# Nanobody changes against a bacterial DUF1844 domain-containing protein

Target: MADQDSNLPQKAPSVYDHIAMMIQQMAHVCWAKLGLQPDTITGKLEQNLEEAKVAIDVVASLVRVLEPQLDEEDRRQLQGMLRDLRLNFVQKSTEASS

Starting nanobody, numbered sequentially: QVQLVESGGGLVQAGGSLRLSCAASERISRFNPMGWFRQAPGKEREFVAAIVWNELFTDYADSVKGRFTISRDNNKNTISLQMNSLKPEDTAVYYCAAGPPGRSRYLPAEYDHWGQGTQVTVSS

This is the structural model for those sequences.
């Protein structure tokens, strides 16, 4: 019986595949704006907390749309990621104001 | 604790093929990037291939594009690396890795779970 090879996608991506990729990309941007990952374009570590906040809000909105399409483990991972982004944002904001 | 175990390495003649598999001890979310890295003696560990979500979102080092294919089976908790048209410069220890959601697929420092590696040796 064909298993893994017969299960490979042969259709155009769904809107939910696109949303999943948008989440990955925007989370990557958020880590970069927190100064915790090099920027994809410049390769430099730079912090911009105003833009990090925008990225977090976008990720949260995309996650809410995608969650009903996901199994429990995928939901848990996305919520964990969002929590980690938010915690790091608070920590970076506290460091900047102290 | 997630454990990753590679298999499928070995000795092969140039032009040959090998298929590596990586089994995870528990289900890993599609949002956790998974990838293959390799390290030749005296060299730094280098990116080979990565996947996040599904096979529509894969990436490859320039040196392996068109020859290697990464695939992921979430039902079996495995990823695979099909390696075709192998060359002596592909000789290395190949490592499977998994990382947190939303982090870079290309940087070894961003991966927090690693297998012990499997040797691939390509003779001329």
């Amino acid at each position: 019986m064909a298993d893994q090879d017969s299960n490979l996608p042969q259709k155009a991506p769904s809107v939910y595949d696109h949303i999943a990729m948008m989440i990955q990309q925007m989370a990557h941007v958020c880590w970069a704006k927190l100064g915790l990952q090099p920027d994809t374009i410049t390769g430099k570590l730079e912090q911009n907390l105003e833009e990090a906040k925008v990225a977090i809000d976008v990720v949260a909105s995309l996650v809410r749309v995608l969650e009903p399409q996901l199994d429990e483990e995928d939901r848990r991972q996305l919520q964990g990621m969002l929590r980690d982004l938010r915690l790091n944002f608070v920590q970076k904001s506290t460091e900047a104001s102290s | 604790q997630v454990q990753l175990v590679e298999s499928g390495g070995g000795l092969v003649q140039a032009g040959g093929s090998l298929r590596l598999s990586c089994a995870a001890s528990e289900r890993i979310s599609r949002f956790n990037p998974m990838g293959w890295f390799r390290q030749a003696p005296g060299k730094e560990r280098e990116f080979v291939a990565a996947i996040v979500w599904n096979e529509l979102f894969t990436d490859y080092a320039d040196s392996v594009k068109g020859r290697f294919t990464i695939s992921r089976d979430n039902n079996k908790n495995t990823i695979s690396l099909q390696m075709n048209s192998l060359k002596p410069e592909d000789t290395a220890v190949y490592y499977c890795a998994a990382g947190p959601p939303g982090r870079s697929r290309y940087l070894p420092a961003e991966y927090d779970h690693w297998g012990q590696g499997t040797q691939v040796t390509v003779s001329s």

All structures and binding effects described here were computed, and none was measured.

## Round 1: W53->Y

For W53->Y in CDR2, the predicted binding verdict was favorable. Tyrosine kept tryptophan's hydrogen bond to target D17 and its packing on D17 and A20, but no longer reached L70. Elsewhere, binder P101 gained packing on target Q77, while hydrogen bonds from the binder's R30 backbone and N54 disappeared. These mixed shifts did not explain the gain. The variant became the parent sequence.

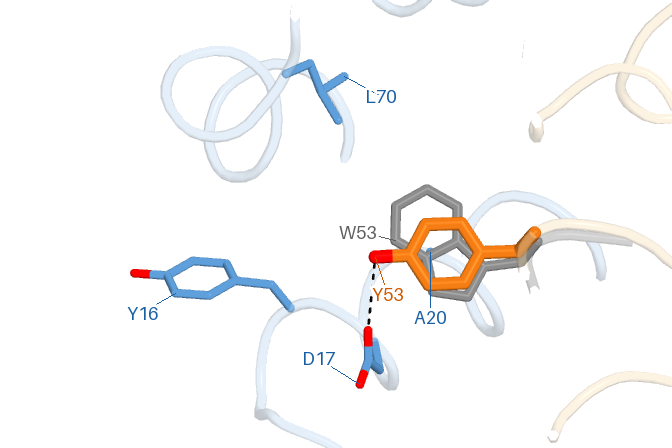
W53->Y beside target Y16, D17, A20 and L70, with the old side chain gray, the new one orange and target residues blue. Only one of the repeated predictions is pictured each time, with dashes for its possible hydrogen bonds; the text goes by what most predictions agree on, which may be fewer bonds.

## Round 2: R30->P

The modelled interaction suffered badly with R30->P in CDR1. Arginine had formed a salt bridge with target D74, which proline only grazed, and binder R27 also came off target E73. Losing the charge pair probably hurt, and proline's rigid ring may have strained the loop too.

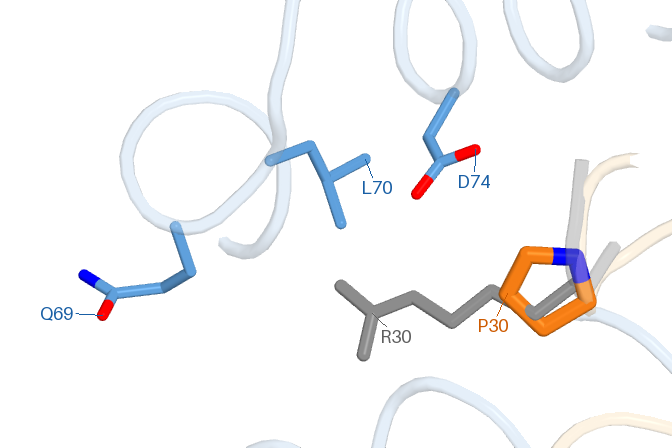
R30->P with target Q69, L70 and D74.

## Round 3: S104->I

Changing S104->I in CDR3 made the predicted hold much looser. Serine had only brushed target H28 and Q37, and isoleucine found no lasting contact. Other loops shifted: binder L56 traded target P13 for M21, binder F57 gained target Q24 and Q25, and CDR1 lost packing on target E73 and L66. A branched hydrophobic residue here may have disturbed how the nanobody sat.

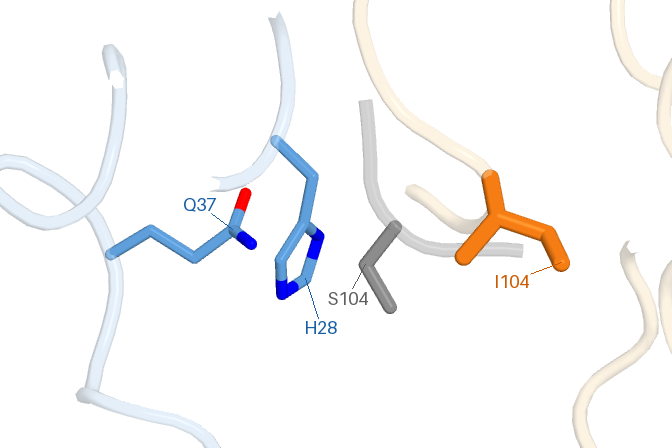
S104->I near target H28 and Q37.

## Round 4: R30->W

Judged against the parent sequence, R30->W diminished predicted binding. Tryptophan packed on target D74 and hydrogen-bonded to it through the backbone, but a neutral ring apparently could not make up for the salt bridge.

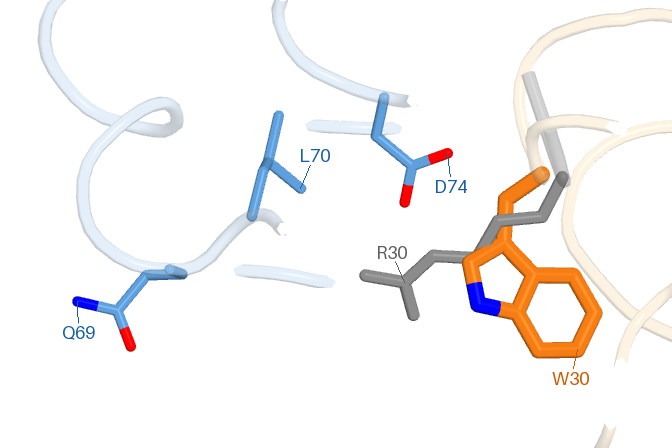
R30->W alongside target Q69, L70 and D74.

## Round 5: R30->Y

With R30->Y in the binder, computed affinity fell. Only a backbone hydrogen bond to target D74 replaced the salt bridge, again suggesting that this acidic spot preferred a positive partner.

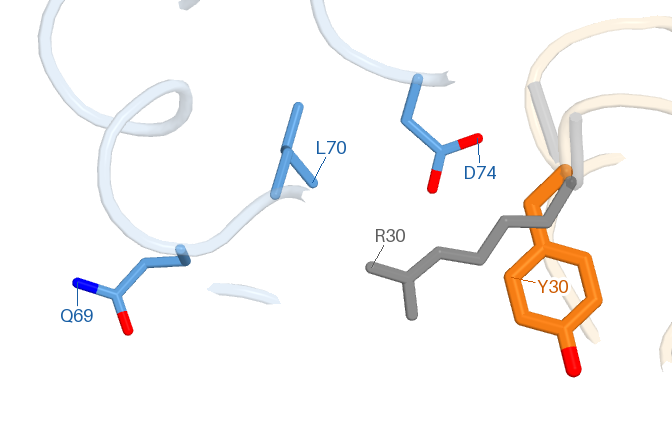
R30->Y near target Q69, L70 and D74.

## Round 6: V52->L

The predicted consequence of V52->L in CDR2 was worse binding. Valine had packed on target Q24, whereas leucine packed on M21 and made a backbone hydrogen bond to Q24. The longer side chain may have fitted less comfortably, though the contacts gave no clear reason.

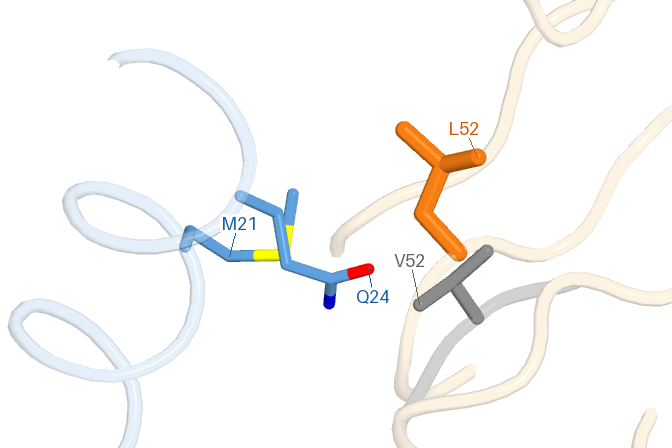
V52->L with target M21 and Q24.

## Round 7: E110->F

Looking at E110->F in CDR3, the computed verdict was favorable. Glutamate had hardly reached target Q37, while phenylalanine packed against it. A flat, uncharged ring plausibly suited this target loop, which also carries the acidic D39. The change joined Y53 in the parent sequence.

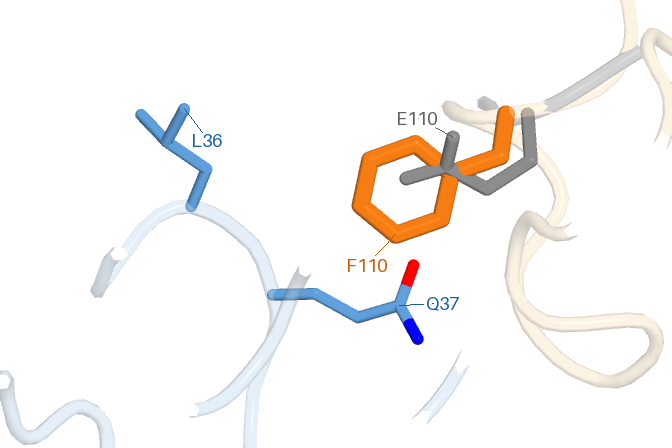
E110->F beside target L36 and Q37.

## Round 8: L56->S

The predicted interaction was essentially unaffected by L56->S in CDR2. Leucine's packing on target P13 vanished and serine made no stable contact, so that contact seemed to contribute little. The parent sequence kept L56.

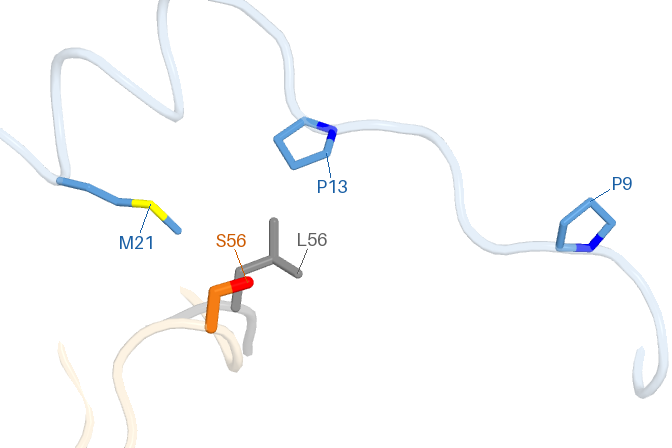
L56->S with target P9, P13 and M21.

## Round 9: R30->Q/Y53->F/R103->F

Together, R30->Q/Y53->F/R103->F left the modelled hold far looser. Binder Q30 hydrogen-bonded to and packed on target D74, without a salt bridge. Lacking a hydroxyl, binder F53 lost target D17 and packed on A20 and Q24.

In CDR3, R103 had packed on target W31 and hydrogen-bonded to H28, L36 and Q37; phenylalanine only packed on W31 and Q37. New backbone hydrogen bonds from binder P101 and G102 evidently did not compensate. All three positions lost polar interactions, so no single change could be blamed.

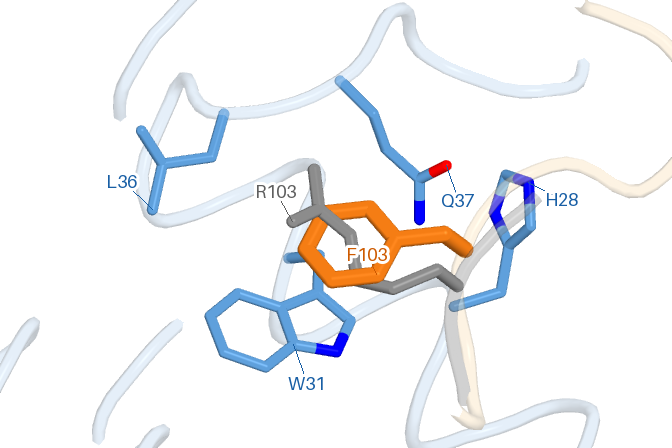
R103->F with target H28, W31, L36 and Q37.

## Round 10: R27->H

Relative to the parent sequence, R27->H in CDR1 sharply diminished predicted binding. Arginine had formed salt bridges with target D71 and D74 and packed on E73. The variant could not be placed reliably on the target, perhaps because histidine, shorter and mostly neutral, could not span the two aspartates.

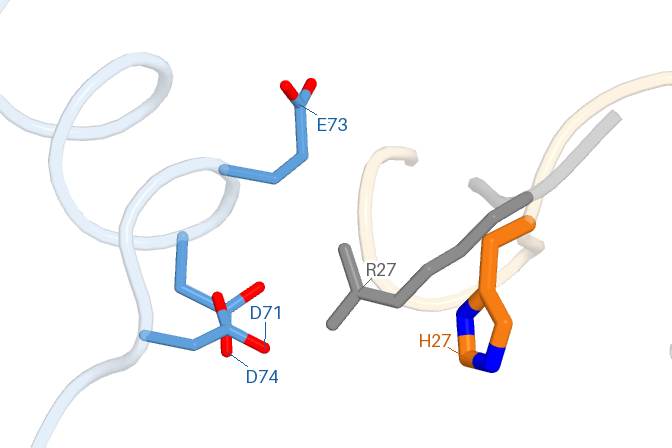
R27->H, laid onto the earlier design's pose, with target D71, E73 and D74.

## Round 11: R103->A

When R103->A went into the binder, expected affinity fell steeply. Alanine merely skimmed target H28 and Q37, giving up arginine's W31 packing and its hydrogen bonds. Neighboring binder G102 also lost its backbone-to-backbone bond with target H28, suggesting that arginine had helped seat the loop.

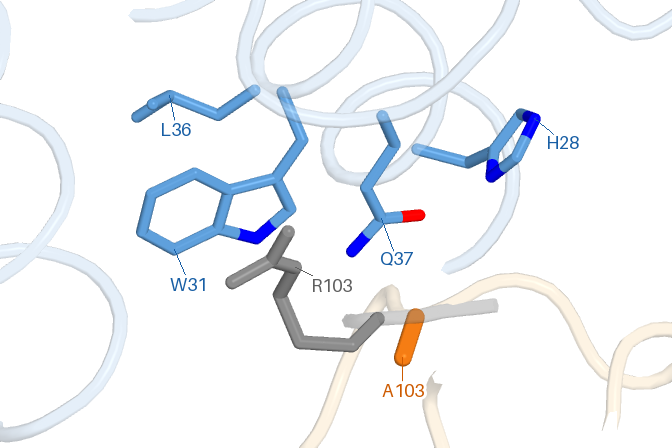
R103->A beside target H28, W31, L36 and Q37.

## Round 12: S104->D

With S104->D, predicted binding held about level. In the current parent sequence, serine hydrogen-bonded to target Q37 through its backbone, and aspartate did the same. Given the isoleucine result, the position seemed to suit small polar residues. S104 stayed.

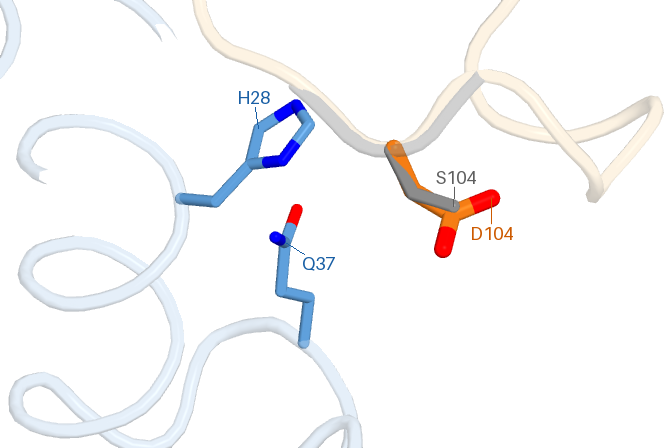
S104->D with target H28 and Q37.

## Round 13: P100->S/G102->L/R105->T

The predicted verdict on P100->S/G102->L/R105->T, all in CDR3, was favorable. Glycine had offered only backbone hydrogen bonds to target Q24 and H28. Leucine kept a backbone bond to H28 and packed on Q24, A27 and M81. Position 100 had no persistent contact before or after, and position 105 went from grazing target H28 to grazing Q24.

Elsewhere, binder R30 regained its backbone bond to target D74 and binder F57 gained A20 packing, while CDR1 lost contacts with target L66 and Q77. Leucine covering a partly hydrophobic patch was a plausible explanation, but it was never tested alone. All three changes were carried forward.

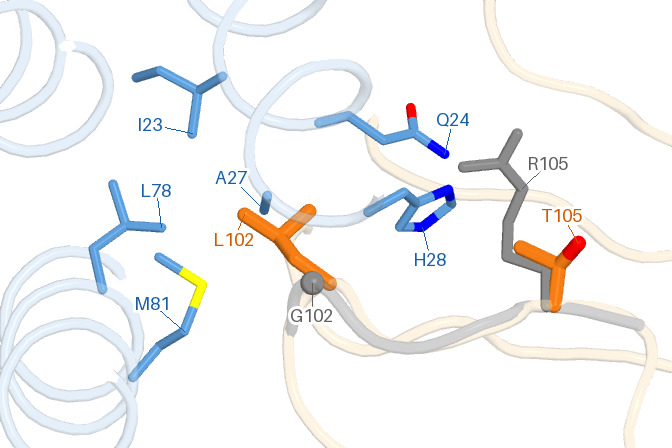
G102->L and R105->T with target I23, Q24, A27, H28, L78 and M81.

## Round 14: F31->R

The computed interaction suffered heavily from F31->R in CDR1. Phenylalanine had packed on target L70, D74 and L78, and the arginine variant had no trustworthy pose. Despite the nearby aspartate, a charge probably fitted poorly between two leucines.

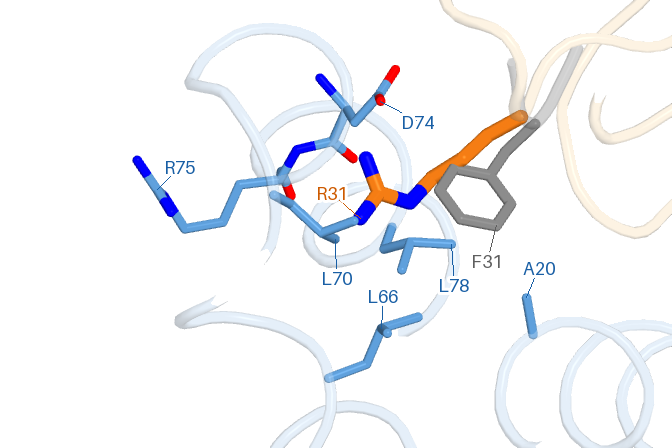
F31->R, laid onto the earlier design's pose, with target A20, L66, L70, D74, R75 and L78.

## Round 15: F110->M

After F110->M, the predicted hold was neither tighter nor looser. The ring's packing on target Q37 gave way to faint contact with L36 and Q37, and binder V52 came off target Q24. An aromatic ring thus appeared dispensable, although the parent sequence retained F110.

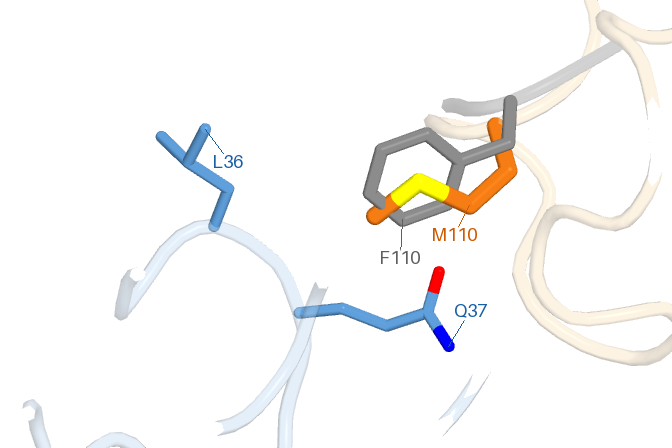
F110->M near target L36 and Q37.

## Round 16: R27->L/R103->Y/L107->R

Compared with the parent sequence, R27->L/R103->Y/L107->R greatly diminished modelled binding. No dependable pose emerged, so the new contacts were unknown. The changes removed the arginine bridging target D71 and D74, the arginine on target W31, and a CDR3 leucine that had packed on target P38. Their separate costs could not be untangled.

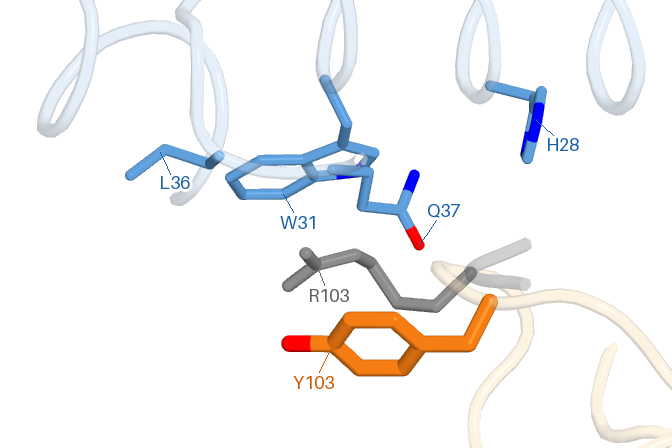
R103->Y with target H28, W31, L36 and Q37.

## Round 17: R103->S

Putting R103->S into the binder sent predicted affinity far down. Serine kept the backbone hydrogen bond to target H28 but lost W31, L36 and Q37. Binder S104 also stopped packing on target Q37, and binder R30 lost its backbone bond to target D74. Polarity without arginine's reach apparently was not enough.

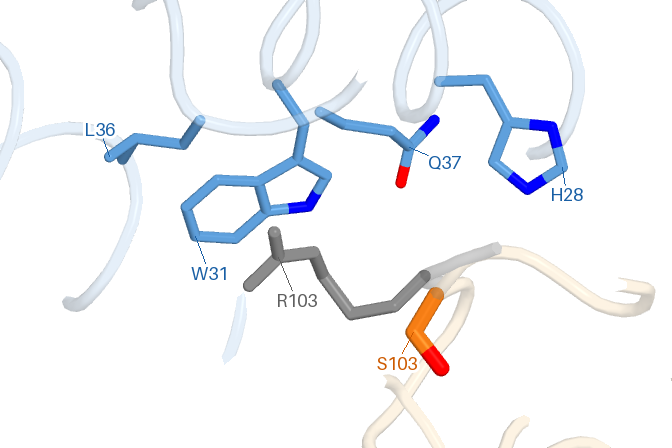
R103->S alongside target H28, W31, L36 and Q37.

## Round 18: F110->V

For F110->V, computed binding worsened greatly. Valine scarcely met target Q37, and binder L107 lost its packing on target P38, although binder S104 gained a hydrogen bond to target Q37. Methionine had tolerated similarly faint contact, so the short, branched valine may instead have failed to support the CDR3 loop.

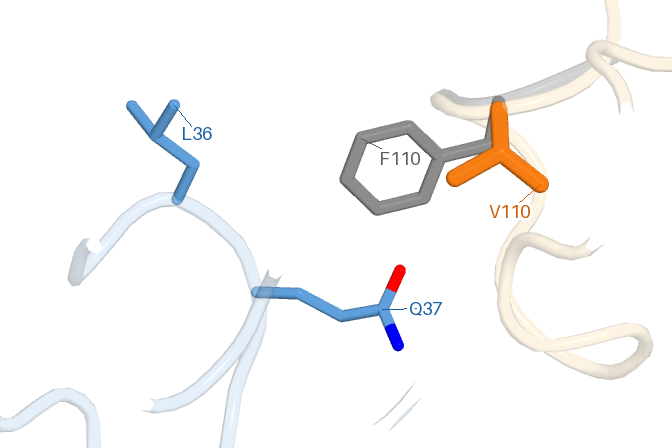
F110->V with target L36 and Q37.

## The resulting design

The best design came from round 13 and carried W53->Y/P100->S/G102->L/R105->T/E110->F. It was predicted to bind far better than the starting nanobody, with a confidently modelled interface.

Final sequence: QVQLVESGGGLVQAGGSLRLSCAASERISRFNPMGWFRQAPGKEREFVAAIVYNELFTDYADSVKGRFTISRDNNKNTISLQMNSLKPEDTAVYYCAAGSPLRSTYLPAFYDHWGQGTQVTVSS

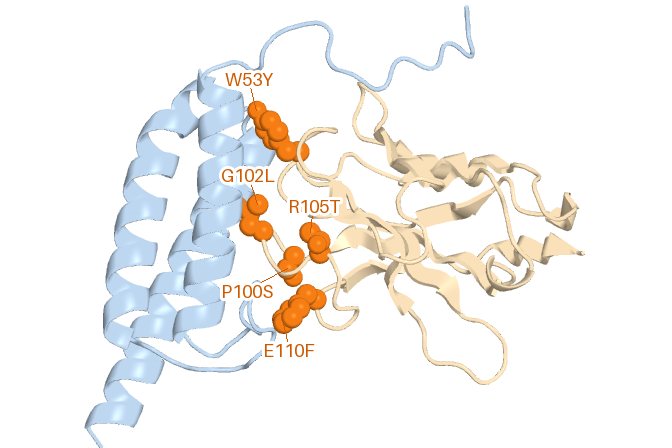
The whole final complex, with the target pale blue, the binder pale orange and side chains that differ from the start as orange spheres.

## What this target wants from a binder

In CDR1, the predictions favored arginines at binder positions 27 and 30 against the target's acidic D71 and D74, plus hydrophobic F31 against target L70 and L78. In CDR2, they favored tyrosine over tryptophan at 53, facing target D17 and A20, and valine over leucine at 52. Position 56 tolerated serine.

In CDR3, they favored R103, long enough to lie on target W31 while hydrogen-bonding to the L36 backbone and Q37. Position 104 suited a small polar residue, and 110 a large hydrophobic one, phenylalanine or methionine. Leucine at 102 covered target Q24, A27 and M81, but was supported only in combination with S100 and T105.

The changes to avoid, by these predictions, were replacing any of those three arginines, putting arginine at 31, and introducing beta-branched hydrophobic residues at 104 or 110.